Binder design against TsaE

The target is the tRNA threonylcarbamoyladenosine biosynthesis protein TsaE from a Clostridiaceae bacterium.

Target sequence: MESDVVKKTVTTTSPKETRALGYALASSLRGGDVVLLSGTLGAGKTCLVSGLAEGMRVQSPVSSPTFTLLHTHEPQDKDGLFLHHMDVYRLQDADAFLHLGFYDLITENAVLFIEWGCQVREVLPDDVVEIRLEQVSDDVEEDNCRHVTLLAPSSKANRFLKAFDVWEACRCIAGDIDLSCSSCNVETGDSSKETP

Starting binder: GEEEEEELDEDDEEFIIPMVPFFVGVFLGADDSGDPEKVKKKRKRMLRAVRKILLDDEAEEEEEEERRRRRRRRRRQ

Every structure and binding outcome here is predicted, and nothing has been measured.

What do the binder substitutions F23→V, A30→N and I53→E do?

Result: They are expected to hurt greatly, and no reliable complex is predicted. F23, in the binder's first helix, lay against target A20, A24, V166, W167 and C170, while I53, in the second, met target K162, D165 and V166. Shrinking one and charging the other plausibly weakens this largely nonpolar interface. The starting design stays.

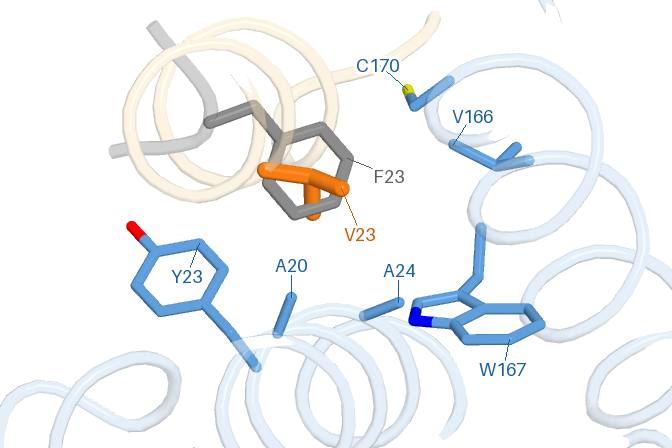
F23→V near target A20, V166, W167 and C170, with the old side chain gray, the new one orange and target residues blue. Each close-up shows one of several predicted models, with close polar atoms joined by dashes; the text follows the consensus of the predictions, so the two can differ.

How does the starting design fare with P18→D, K41→R and D57→F?

Result: This mutant is expected to help and becomes the best design so far. Binder D57 only grazed target K162, whereas F57 rests against target N158, L161 and K162. Position 18 remains marginal and 41 makes no lasting contact, so the ring is the likeliest contributor, though it is not tested alone. Binder D12 also gains a salt bridge to target K162.

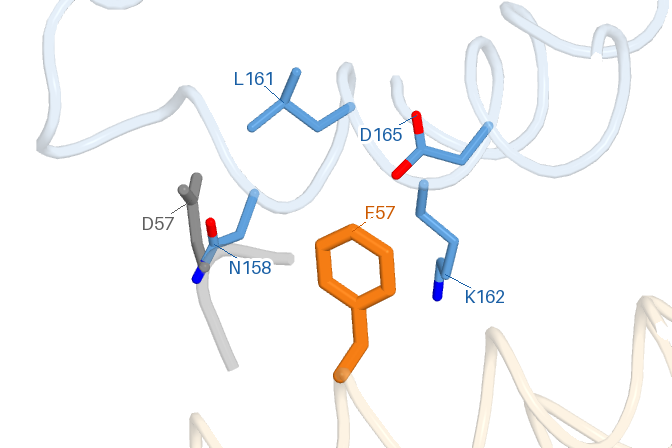
D57→F by target N158, L161 and K162, with the old binder overlaid on the new pose.

With those substitutions kept, what follows from R45→M, M46→T and F57→E?

Result: The trio is expected to hurt badly, leaving no dependable pose. Binder R45 formed a salt bridge with target D176, which methionine cannot make, and M46 covered target C170, I173 and A174. The ring at 57 goes too, so any of these losses could matter.

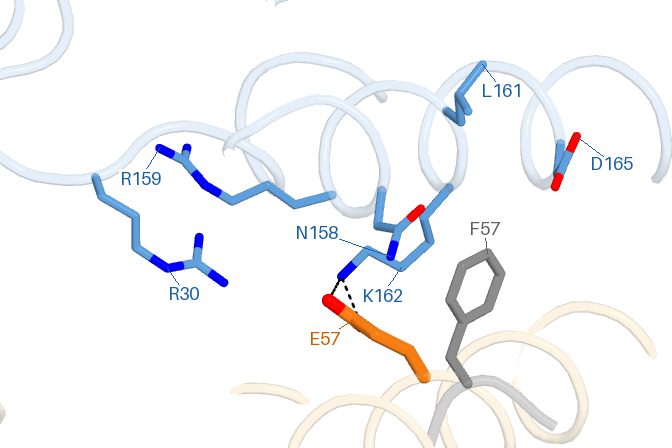
F57→E near target N158, L161 and K162.

What if the best design so far takes V26→E, F27→L and L28→R?

Result: Binding is expected to be hurt severely. Binder E26 trades valine's contact with target K16 for a salt bridge to target R19. L27 loses the ring's contacts with target W167 and A174, and R28 only brushes A174. The new charge pair apparently cannot make up for the nonpolar packing lost.

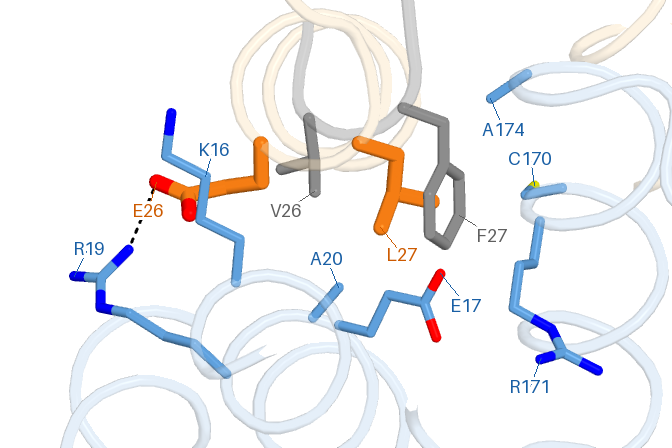
F27→L and V26→E among target K16, E17, R19 and C170.

How do D18→M, L28→I and E60→Y compare?

Result: They are expected to make little difference and are not kept. Binder position 18 still skims target Y23, I28 loosens the contact with target A174, and Y60 settles against target N158. These peripheral positions seem to have some latitude.

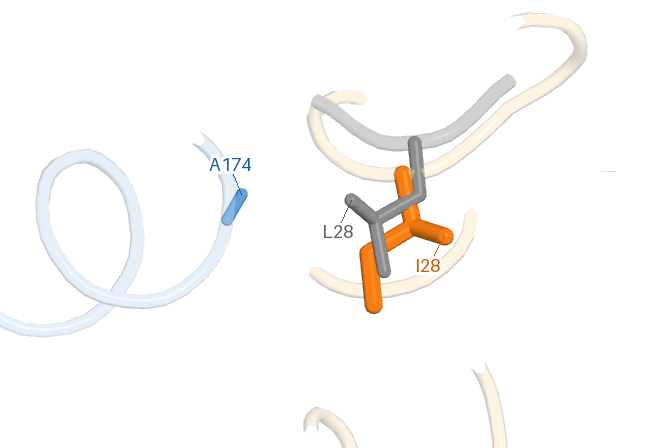
L28→I beside target A174.

What is the effect of L28→K, K42→Y and M46→A?

Result: This combination is expected to hurt a great deal. Binder K42 lay along target I173 and A174, hydrogen-bonded to the A174 backbone and paired with D176, but Y42 holds no stable contact. A46 scarcely reaches target I173, and K28 leaves A174. Together they probably release this end of the interface.

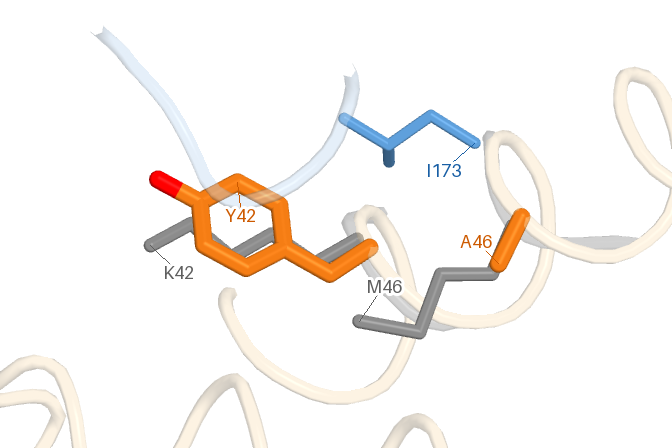
K42→Y and M46→A near target I173, with the old binder overlaid on the new pose.

What happens with M46→E, V50→N and F57→S?

Result: They are expected to hurt heavily, with no trustworthy pose emerging. The original side chains line the binder's second helix, facing target I173, V166 and L161 respectively. Polar replacements are costly to bury, which may explain the loss.

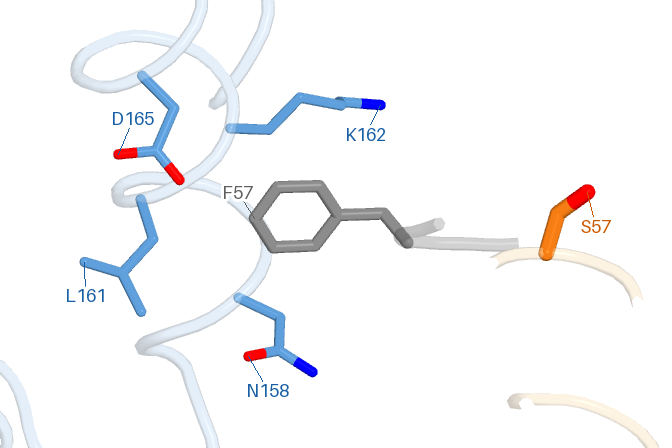
F57→S near target N158, L161 and K162, with the mutant overlaid on the earlier pose.

How does a mutant with F15→Y, K42→W and V50→P fare?

Result: It is expected to hurt markedly. Binder Y15 keeps contact with target S27 and V166 and adds a hydrogen bond to the backbone of target A24. W42, however, retains only packing against target A174, without lysine's polar bonds. P50 still touches target V166, but proline may strain the middle of the helix.

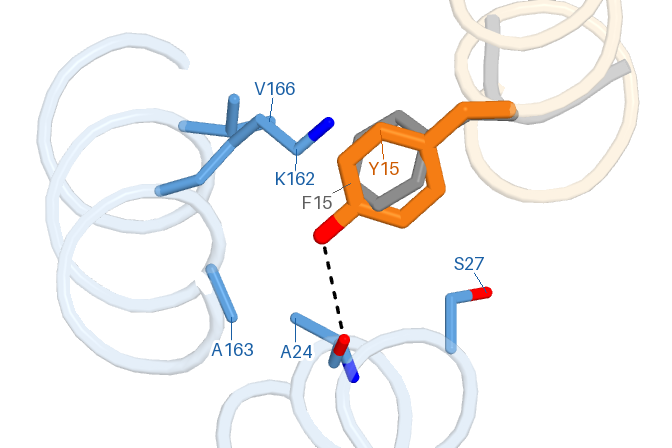
F15→Y among target A24, S27, K162 and V166.

What about F15→H, K42→Y and R45→F?

Result: Here binding is expected to be hurt sharply, and the binder cannot be placed reliably. Both positive side chains that paired with target D176 are gone, and histidine offers target S27 and V166 a more polar ring. Either change could contribute.

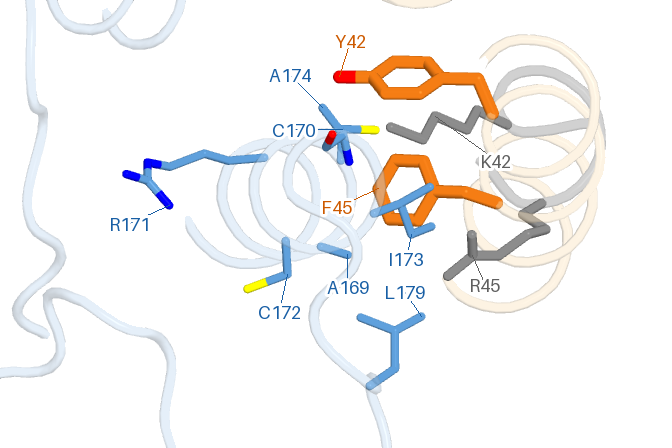
K42→Y and R45→F near target I173 and A174, with the mutant overlaid on the earlier pose.

What comes of F27→E, M46→E and F57→W?

Result: The mutant is expected to hurt greatly and yields no credible complex. Binder F27 and M46 both covered target C170 and A174, a nonpolar patch likely to resist burying negative charges. With those substitutions present, tryptophan at 57 cannot be judged separately.

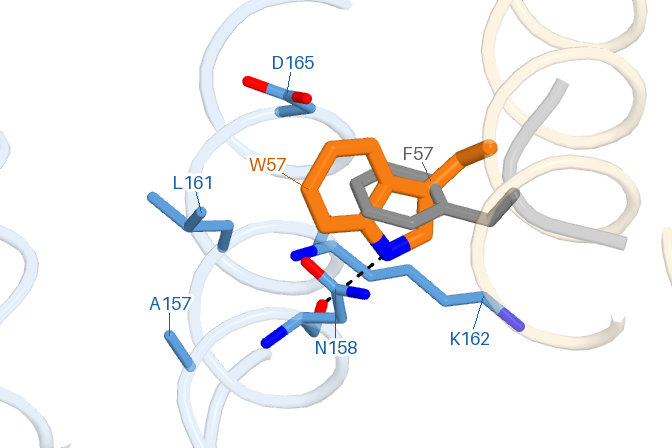
F57→W near target N158, L161 and K162.

How does the design respond to F22→L, F57→L and E60→S?

Result: The expected effect is roughly neutral, so the best design so far stands. Binder L22 keeps target Y23 but loses A20, L57 keeps only target K162, and S60 gives up a faint contact with target N158. Leucine may supply enough nonpolar surface at 22 and 57.

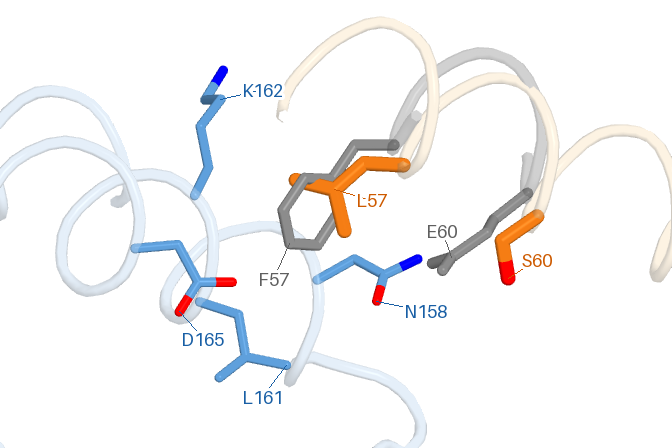
F57→L and E60→S near target N158, L161 and K162.

What do M19→E, F23→M and L54→W bring?

Result: They are expected neither to help nor to hurt appreciably, and are set aside. Binder E19 stays against target Y23 and hydrogen-bonds to S27. M23 retains target A20 and C170 but loses V166 and W167, while W54 adds target S27 to its K162 contact. Gains and losses may cancel.

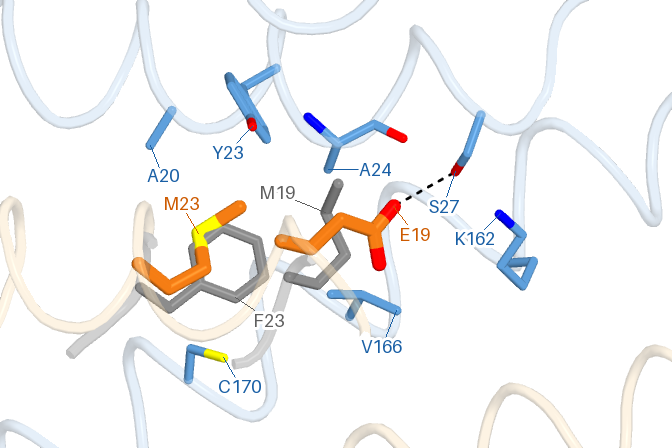
F23→M and M19→E among target A20, Y23, S27 and C170.

What is the outcome of M19→F, F27→T and K42→F?

Result: Little change is expected, and the mutant is not adopted. Binder T27 keeps only target E17, and F42 exchanges lysine's contacts for packing against target I177. F19, though, extends beyond target Y23 and A24 to V166, W167 and C170, possibly replacing some of what F27 supplied. Neither F27 nor K42 appears indispensable in every setting.

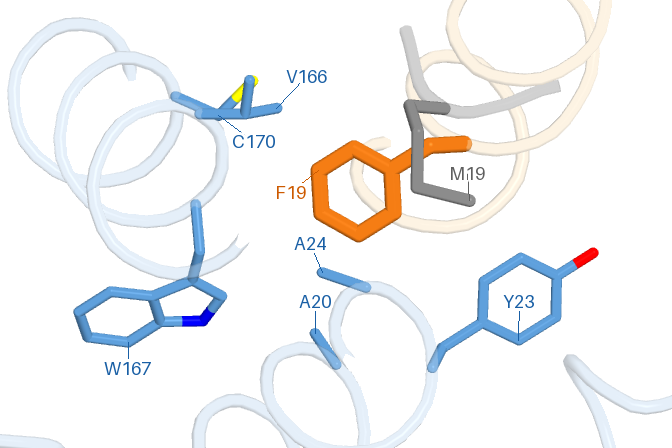
M19→F among target Y23, V166, W167 and C170.

Where do F15→H, L28→V and I53→Y lead?

Result: These substitutions are expected to hurt substantially. Binder H15 leaves target S27 and V166 and just grazes G55, V28 pulls back from target A174, and Y53 keeps isoleucine's partners, target D165 and V166. Binder F23 also loses target V166, so poorer coverage there may be responsible.

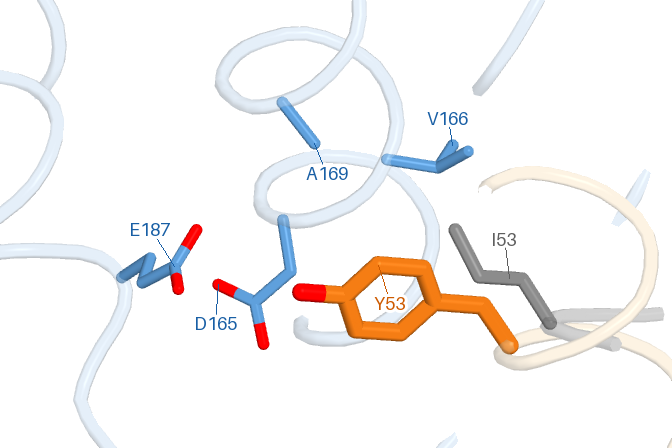
I53→Y by target D165 and V166, with the old binder overlaid on the new pose.

What results from D18→F, M19→Q and L54→I?

Result: This set is expected to hurt. Binder F18 remains marginal, Q19 keeps target Y23 but loses A24, and I54 hardly reaches target K162. Since glutamate at 19 was tolerated alongside W54, polarity alone is an unlikely explanation, and thinner packing at 54 may matter.

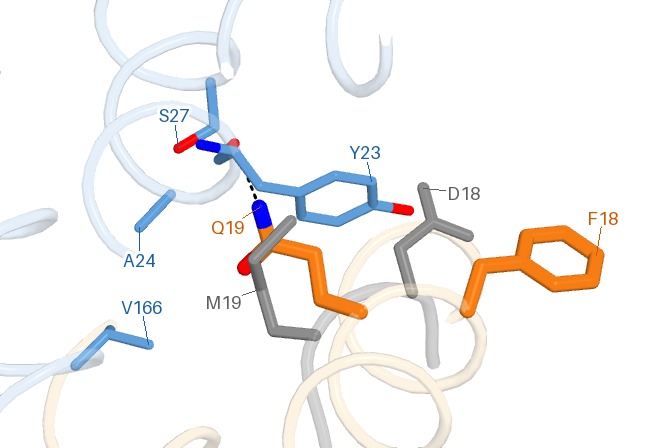
M19→Q and D18→F near target Y23, A24 and S27.

What happens with A49→R, K52→Q and L54→F?

Result: The mutant is expected to help and is carried forward. Binder F54 spans target S27, K162 and V166, where leucine met only K162. R49 lies against target I173, which alanine only brushed, and position 52 stays out of steady contact. Binder F15 shifts from target V166 toward Y23, A26 and G55. Fuller packing probably explains the gain, though no single substitution can be credited.

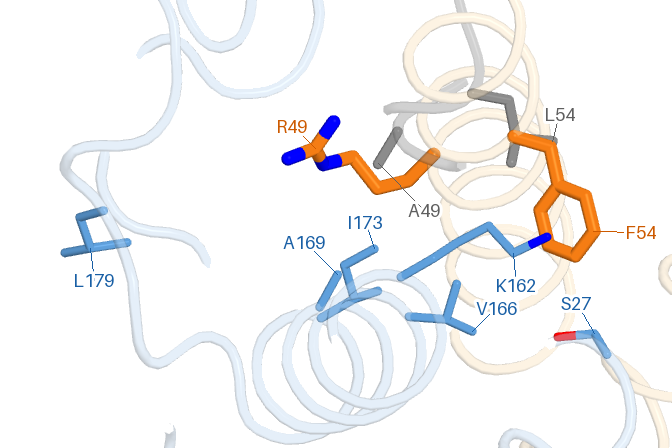
L54→F and A49→R near target S27, K162, V166 and I173.

The best design overall carries P18→D, K41→R, A49→R, K52→Q, L54→F and D57→F, and is predicted to bind far better than the starting one.

Final binder: GEEEEEELDEDDEEFIIDMVPFFVGVFLGADDSGDPEKVKRKRKRMLRRVRQIFLDFEAEEEEEEERRRRRRRRRRQ

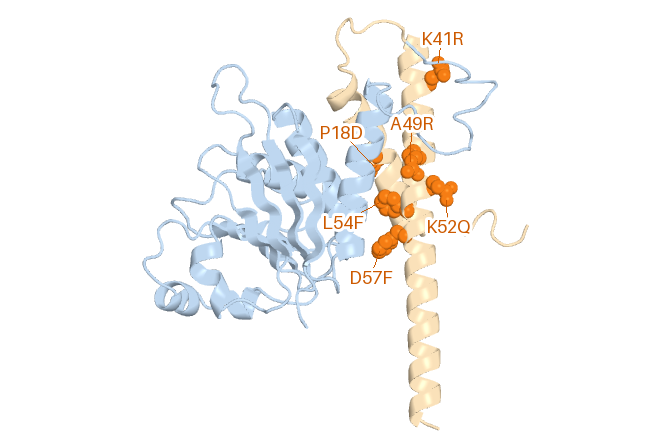
The final complex, with the target pale blue, the binder pale orange and side chains that differ from the start as orange spheres.

For this target, the predictions favor two helices presenting a broad nonpolar face. In the binder's first helix, F15, M19 and F22 surround target Y23, while F23 and F27 cover target W167 and C170. Leucine at 22 and methionine at 23 are tolerated in the combinations tried, as is a smaller residue at 27 alongside F19.

In the second helix, they favor M46 against target C170, I173 and A174, with V50 and I53 over V166. Phenylalanines at binder 54 and 57 suit the surface around target K162, although leucine can serve at 57. Long positive side chains suit the edge, where binder K42 and R45 pair with target D176 and R49 lies along target I173.

The predictions argue against small or polar residues at binder 46, asparagine or proline at 50, charge at 26, 28 or 53, histidine at 15, and removing both partners of target D176. Each of these preferences is inferred from substitutions made in groups.